# A nanobody against a DUF433 domain protein

The target was a DUF433 domain-containing protein from Bacteroidota, and the sequence used may be a single domain of it. Its site combined helical residues, several of them acidic, with loops bearing hydrophobic side chains and an arginine.

Target sequence: MKSVILIQVMSNQLLTISPEVLGGTPVFFNTRVPVKNLFDYLKGGDSLKDFLTDFPSVSKEQALKVLSLAENILTINPANEAAA

The binder was a 124-residue nanobody (VHH), numbered here sequentially rather than by an antibody scheme.

Starting sequence: DVQLVESGGGLVQPGGSLRLSCAYSGSTSSILAMDWYRQAPGKERELVAGIHIQRRGYADSTNYADSVKGRFTISRDSAKNTVYLQMNSLKPEDTAVYYCNAVLDLRSGYDDYWGQGTQVTVSS

In silico complex, binder last:
Amino acid sequence: MKSVILIQVMSNQLLTISPEVLGGTPVFFNTRVPVKNLFDYLKGGDSLKDFLTDFPSVSKEQALKVLSLAENILTINPANEAAA
Amino acid sequence: DVQLVESGGGLVQPGGSLRLSCAYSGSTSSILAMDWYRQAPGKERELVAGIHIQRRGYADSTNYADSVKGRFTISRDSAKNTVYLQMNSLKPEDTAVYYCNAVLDLRSGYDDYWGQGTQVTVSS
């Protein structure tokens, strides 16, 4: 299941995970910006706009897609996933 | 543009230590990450250690190749614009030319900058 989710994330062009890019750190697709940076900003009280200003290679659409993925994962009801 | 100057390479006996330095200068505010790579004769260049440089006071993060984990430490002194690779417990297989790399996130896209490399030789 975890491997299938990772493959689907990569095939949906959300993330790039390659040893040639920051040692395999997950980055936004076709960028070298770690996805972790977005969450650091938000957890630290900085806005999505602040993040996009500081990392201009990441589009708003990419950031929102990553946030939506995280939302979907976190809002999955375990009972429903076990039935599916 | 960013300029990278490596130093600190040399000849050392097995079990010894060296500290490599990479001084960076120029348009450094766009640097996203700094990495150390190495290339031994007849081998492909490989990542050794990396440091992801955060902004706004968020903590840097580091990563290491399995072959050097526990022996090498990457660190940064932002006041000196320098990244270090502390190499302890050196082995003959660590012999290589070590390259510093900087990754920049620019409005026009990404740029990679490389130093000229510094030779590390581990031999008795």

Every binding outcome below rests on predicted interfaces, so structures and outcomes alike were computed, not measured. A script chose the changes and applied them to the best design so far, which also served as the comparison.

## CDR3 and CDR2

The first design, p.Arg107Gly in CDR3, probably bound about equally well, according to the prediction. The binder's arginine had rested against target Pro56, whereas glycine only grazed target Pro56 and Ser57. That contact appeared dispensable, and the starting design stayed.

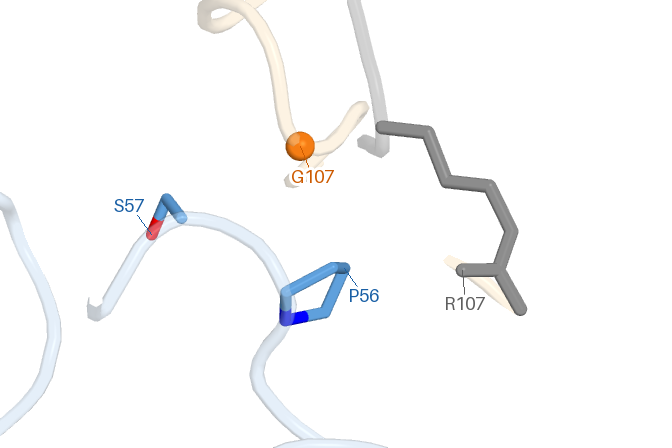
p.Arg107Gly beside target Pro56 and Ser57, with the old side chain gray, the new one orange and target residues blue. Dashes in these pictures mark polar contacts in a single prediction; the discussion ignores those that don't recur across predictions.

For p.Arg107Asn with p.Asp112Asn, both in CDR3, expected binding was on par with the start. Binder Asn107 hardly reached target Pro56, and neutralizing binder Asp112 removed its salt bridge to target Arg32. Binder Asp35 formed one instead, perhaps compensating. Neither change was kept.

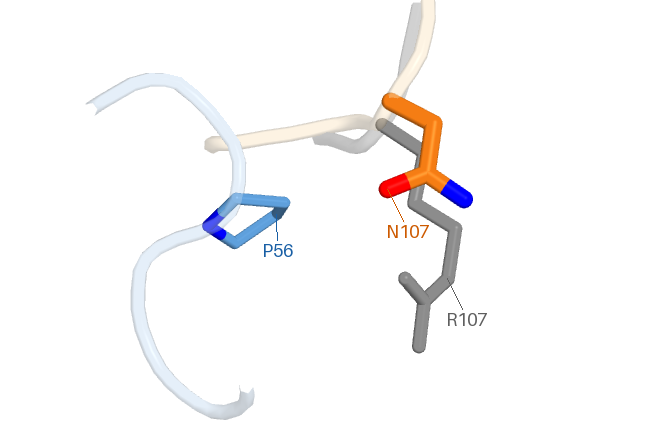
p.Arg107Asn beside target Pro56.

The predicted verdict on p.Arg56Ile, in CDR2, was reduced binding. The binder's arginine had lain against target Tyr41 and Asp50 and formed salt bridges with target Asp46 and Asp54. Isoleucine offers these acids no counter-charge, a plausible cause, but the variant could not be placed reliably enough to read its contacts. It was dropped.

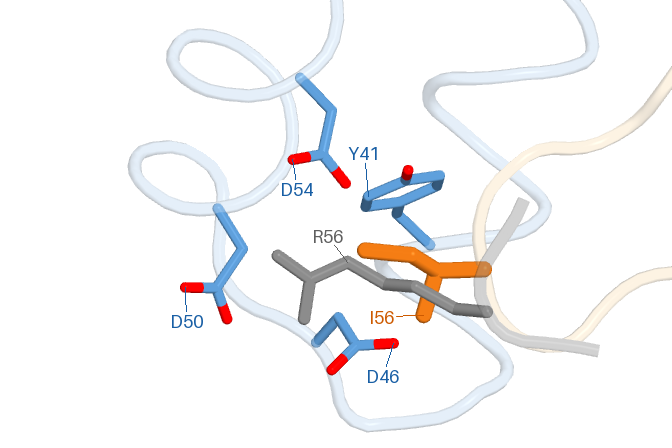
p.Arg56Ile, laid onto the earlier design's pose, with target Tyr41, Asp46, Asp50 and Asp54.

Next came p.Tyr110Trp in CDR3, predicted to be an improved binder. The tyrosine had touched target Thr31, Arg32 and Ser57, hydrogen-bonding to the last two. Tryptophan kept only the packing against Thr31 and Arg32. Binder His52 gained contact with target Thr25, while binder Asp112 lost its salt bridge. A broad indole ring can pair well with arginine, but the contacts did not clearly explain the gain. This became the best design so far.

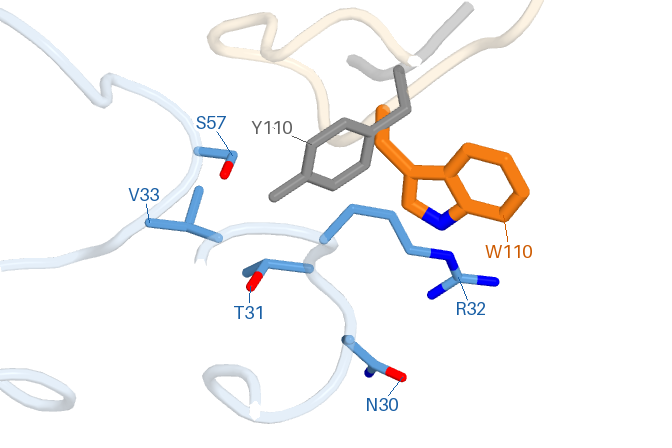
p.Tyr110Trp among target Asn30, Thr31, Arg32, Val33 and Ser57.

## The Leu22 loop and the acidic patch

The design combining p.Asp35Ser in CDR1 with p.Tyr58Gly in CDR2 was predicted to bind far worse. Binder position 35 only brushed target Leu22, before and after. Binder Tyr58, however, had covered target Asp40, Tyr41, Gly44 and Asp46, with hydrogen bonds to Asp46 and the Tyr41 backbone. Glycine made no lasting contact, and binder Gln54 lost its hydrogen bonds to target Asn37 and Asp40. The missing ring was the likelier cause, though the pair, which was discarded, could not prove it.

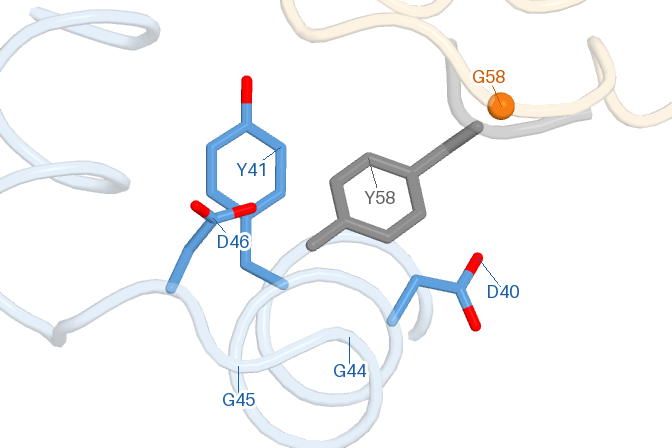
p.Tyr58Gly with target Asp40, Tyr41, Gly44, Gly45 and Asp46.

With p.Ala33Asp in CDR1, expected binding was weaker than that of the best design so far. Alanine had scarcely met target Leu22, while aspartate packed against it and formed a salt bridge with target Arg32. Binder Asp35 bridged to that arginine too, so two nearby negative charges may have been competing. Binder His52 and Trp110 also lost contact with target Thr25 and Thr31, respectively. The change was not adopted.

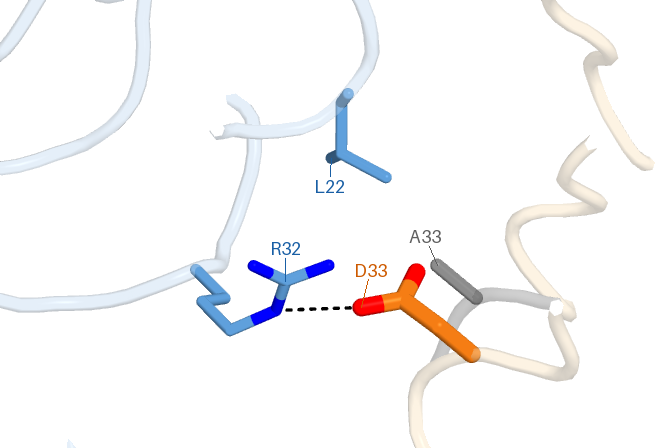
p.Ala33Asp beside target Leu22 and Arg32.

The computed verdict on p.Arg56Asn with p.Arg107Phe was reduced binding. Binder Asn56 still met target Tyr41 and hydrogen-bonded to target Asp46, but the salt bridges to target Asp46, Asp50 and Asp54 were gone. Binder Phe107 settled against target Pro56, which the arginine had by now only skimmed. Given the earlier isoleucine result, lost charge seemed the likelier explanation. Both changes were dropped.

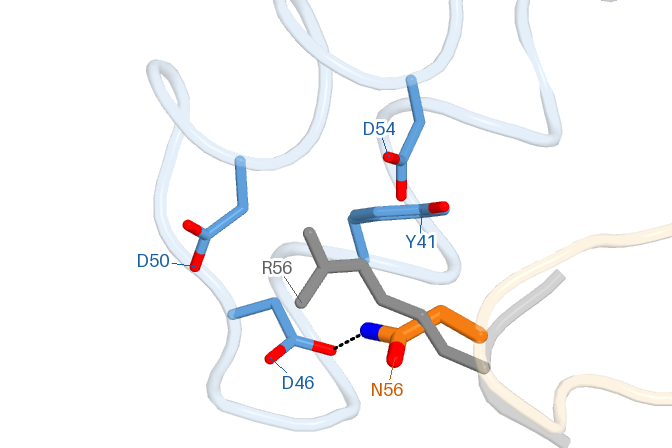
p.Arg56Asn with target Tyr41, Asp46, Asp50 and Asp54.

Pairing p.Arg55Met in CDR2 with p.Arg107Ser gave an equivalent binder in the prediction. Binder Arg55 had leaned on target Asp54 and Phe55 without a salt bridge, and methionine retained the Asp54 contact. Binder Ser107 stayed at the fringe of the interface. Neither charge seemed necessary, and the best design so far stood.

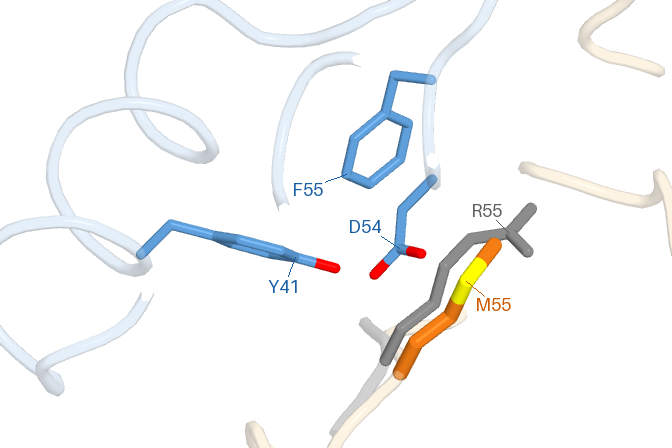
p.Arg55Met with target Tyr41, Asp54 and Phe55.

The design carrying p.Ala33Asp and p.Asp35Gln was predicted to bind better. Binder Asp33 again packed against target Leu22 and bridged to target Arg32, while binder position 35 went from brushing Leu22 to brushing Arg32. Since Asp33 alone had fared worse, the glutamine made the difference in this setting, perhaps by removing the rival negative charge. Glutamine was never tried alone. Both changes were carried forward.

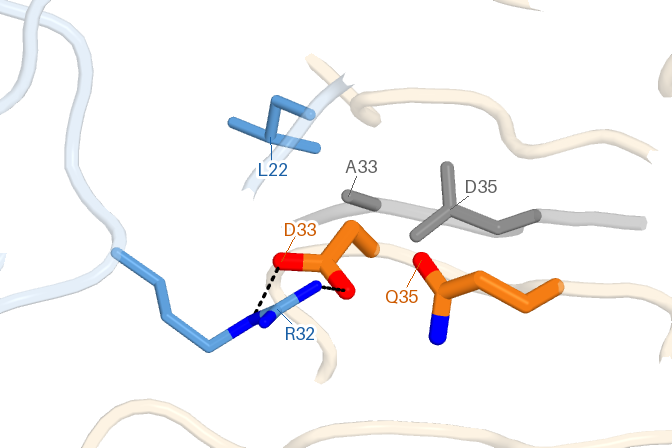
p.Ala33Asp and p.Asp35Gln beside target Leu22 and Arg32.

## CDR2 and the edge of CDR3

For p.His52Trp in CDR2, expected binding was weaker. The histidine had contacted target Leu22, Pro34 and Asn37, hydrogen-bonding to Asn37. Tryptophan spread across target Val21, Leu22, Thr25, Arg32 and Pro34 but lost that bond, and binder Gln54 lost its bond to target Asp40. The wider contact apparently did not repay the disrupted polar pairing, so histidine stayed.

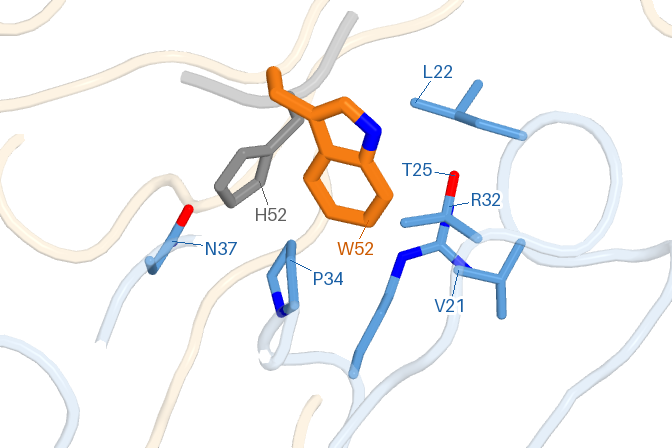
p.His52Trp among target Val21, Leu22, Thr25, Arg32, Pro34 and Asn37.

The predicted verdict on p.Arg55Lys was essentially unchanged binding. Like the arginine, lysine lay against target Asp54, and it added a hydrogen bond to that residue's backbone. As with methionine, a long, flexible side chain seemed sufficient. The change was not kept.

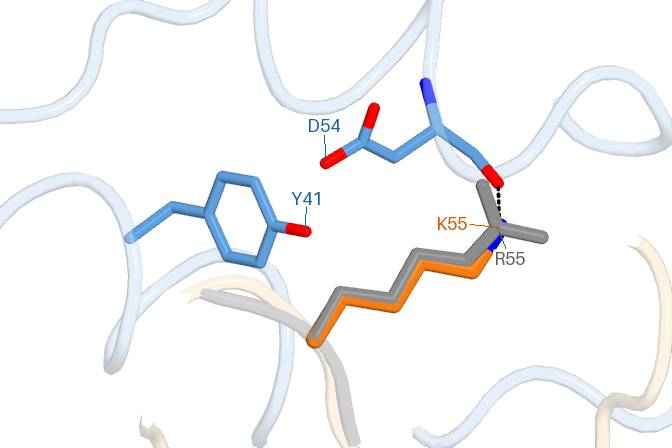
p.Arg55Lys beside target Tyr41 and Asp54.

Likewise, p.Arg107Val was computed to be an equivalent binder. Old and new side chains both made only glancing contact with target Pro56 and Ser57, which probably explained the tolerance. Arginine remained.

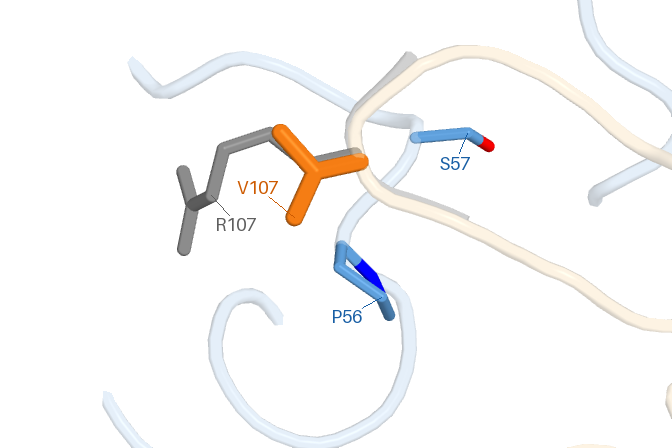
p.Arg107Val beside target Pro56 and Ser57.

The p.Tyr58Asn design was predicted to bind far worse. The tyrosine had spanned target Asp40, Tyr41 and Gly44, hydrogen-bonding to target Asp46 and the backbones of Asp40 and Tyr41. Asparagine barely reached Asp40. Binder Gln54 also lost its bond to target Asp40, and binder Arg56 its salt bridge to target Asp50, suggesting that the ring supported its neighbors. The change was rejected.

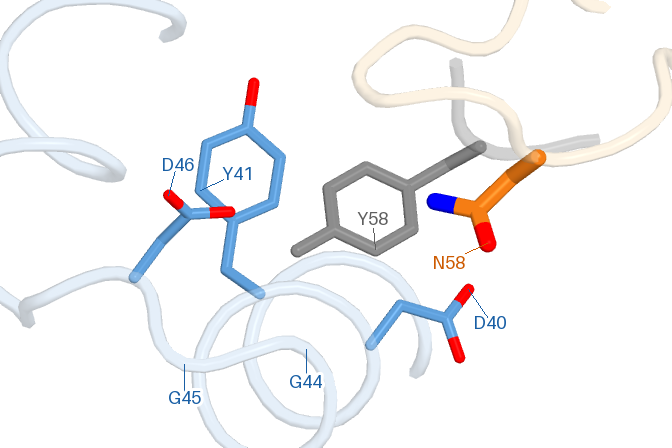
p.Tyr58Asn with target Asp40, Tyr41, Gly44, Gly45 and Asp46.

For p.Tyr58Val, expected binding was also far weaker. Valine packed against target Asp40 alone and had no hydroxyl for target Asp46, and binder Gln54 again lost its bond to Asp40. Neither a short polar nor a short hydrophobic side chain appeared able to replace tyrosine, which stayed.

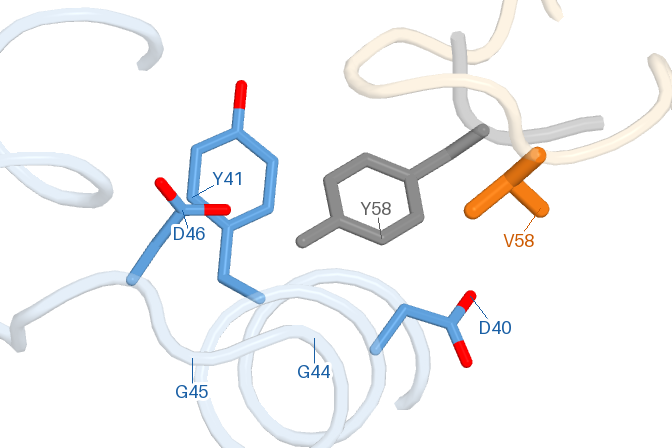
p.Tyr58Val with target Asp40, Tyr41, Gly44, Gly45 and Asp46.

## The Arg32 loop and the Tyr41 helix

The computed verdict on p.Leu32Asn, in CDR1, was improved binding. The binder's leucine had packed against target Arg32, Val33 and Phe55. Asparagine traded this for a hydrogen bond to the backbone of target Arg32, and binder Gln54 replaced binder His52 in packing against target Asn37. Satisfying a backbone polar group may have been worth more here than hydrophobic contact. This became the best design so far.

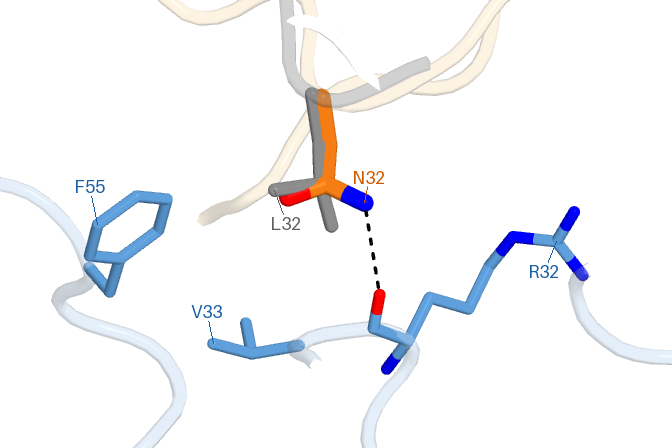
p.Leu32Asn beside target Arg32, Val33 and Phe55.

Combining p.Arg56Leu with p.Tyr58Val gave a severely impaired binder in the prediction. Binder Leu56 kept contact with target Tyr41 but none of the salt bridges, and binder Val58 hardly touched target Asp40. Valine alone had already been very costly, so leucine's share could not be separated. Neither change was kept.

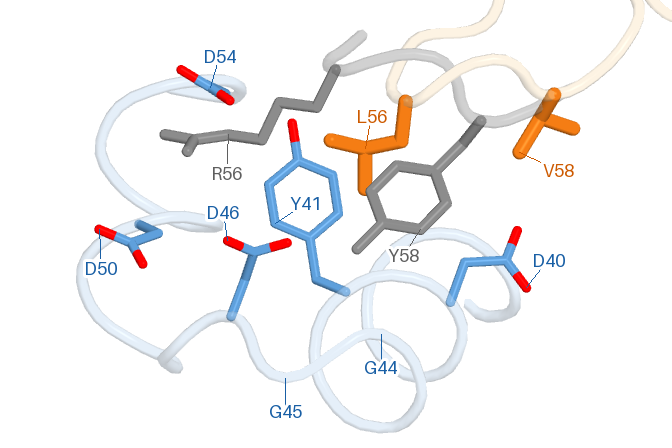
p.Arg56Leu and p.Tyr58Val with target Asp40, Tyr41, Gly44, Gly45, Asp46, Asp50 and Asp54.

## The whole interface

The best design overall carried p.Leu32Asn, p.Ala33Asp, p.Asp35Gln and p.Tyr110Trp. It was predicted to bind far better than the start, and its interface was modelled with confidence.

Final sequence: DVQLVESGGGLVQPGGSLRLSCAYSGSTSSINDMQWYRQAPGKERELVAGIHIQRRGYADSTNYADSVKGRFTISRDSAKNTVYLQMNSLKPEDTAVYYCNAVLDLRSGWDDYWGQGTQVTVSS

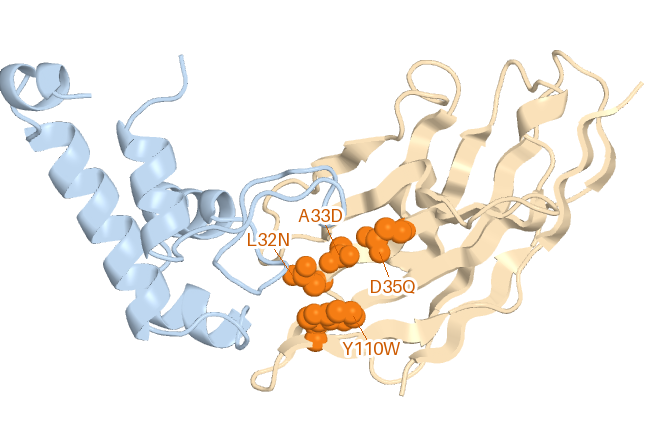
The final complex, with the target pale blue, the binder pale orange and side chains that differ from the start as orange spheres.

The predictions favored a CDR2 matched to the target's acidic patch: tyrosine at binder position 58, lying across target Asp40, Tyr41 and Gly44, and positively charged arginine at 56, facing target Asp46, Asp50 and Asp54. Binder His52 and Gln54 supplied hydrogen bonds around target Asn37, and binder Asp105 to target Ser57, although the latter two binder residues were never varied.

Around target Arg32, the predictions favored binder Asn32 for a backbone hydrogen bond, Trp110 for packing, and Asp33 for a salt bridge when accompanied by neutral Gln35. Binder positions 55 and 107 tolerated several side chains without gain. They argued against shrinking binder Tyr58, removing the charge of Arg56, putting bulky tryptophan at 52, or placing aspartates at both 33 and 35.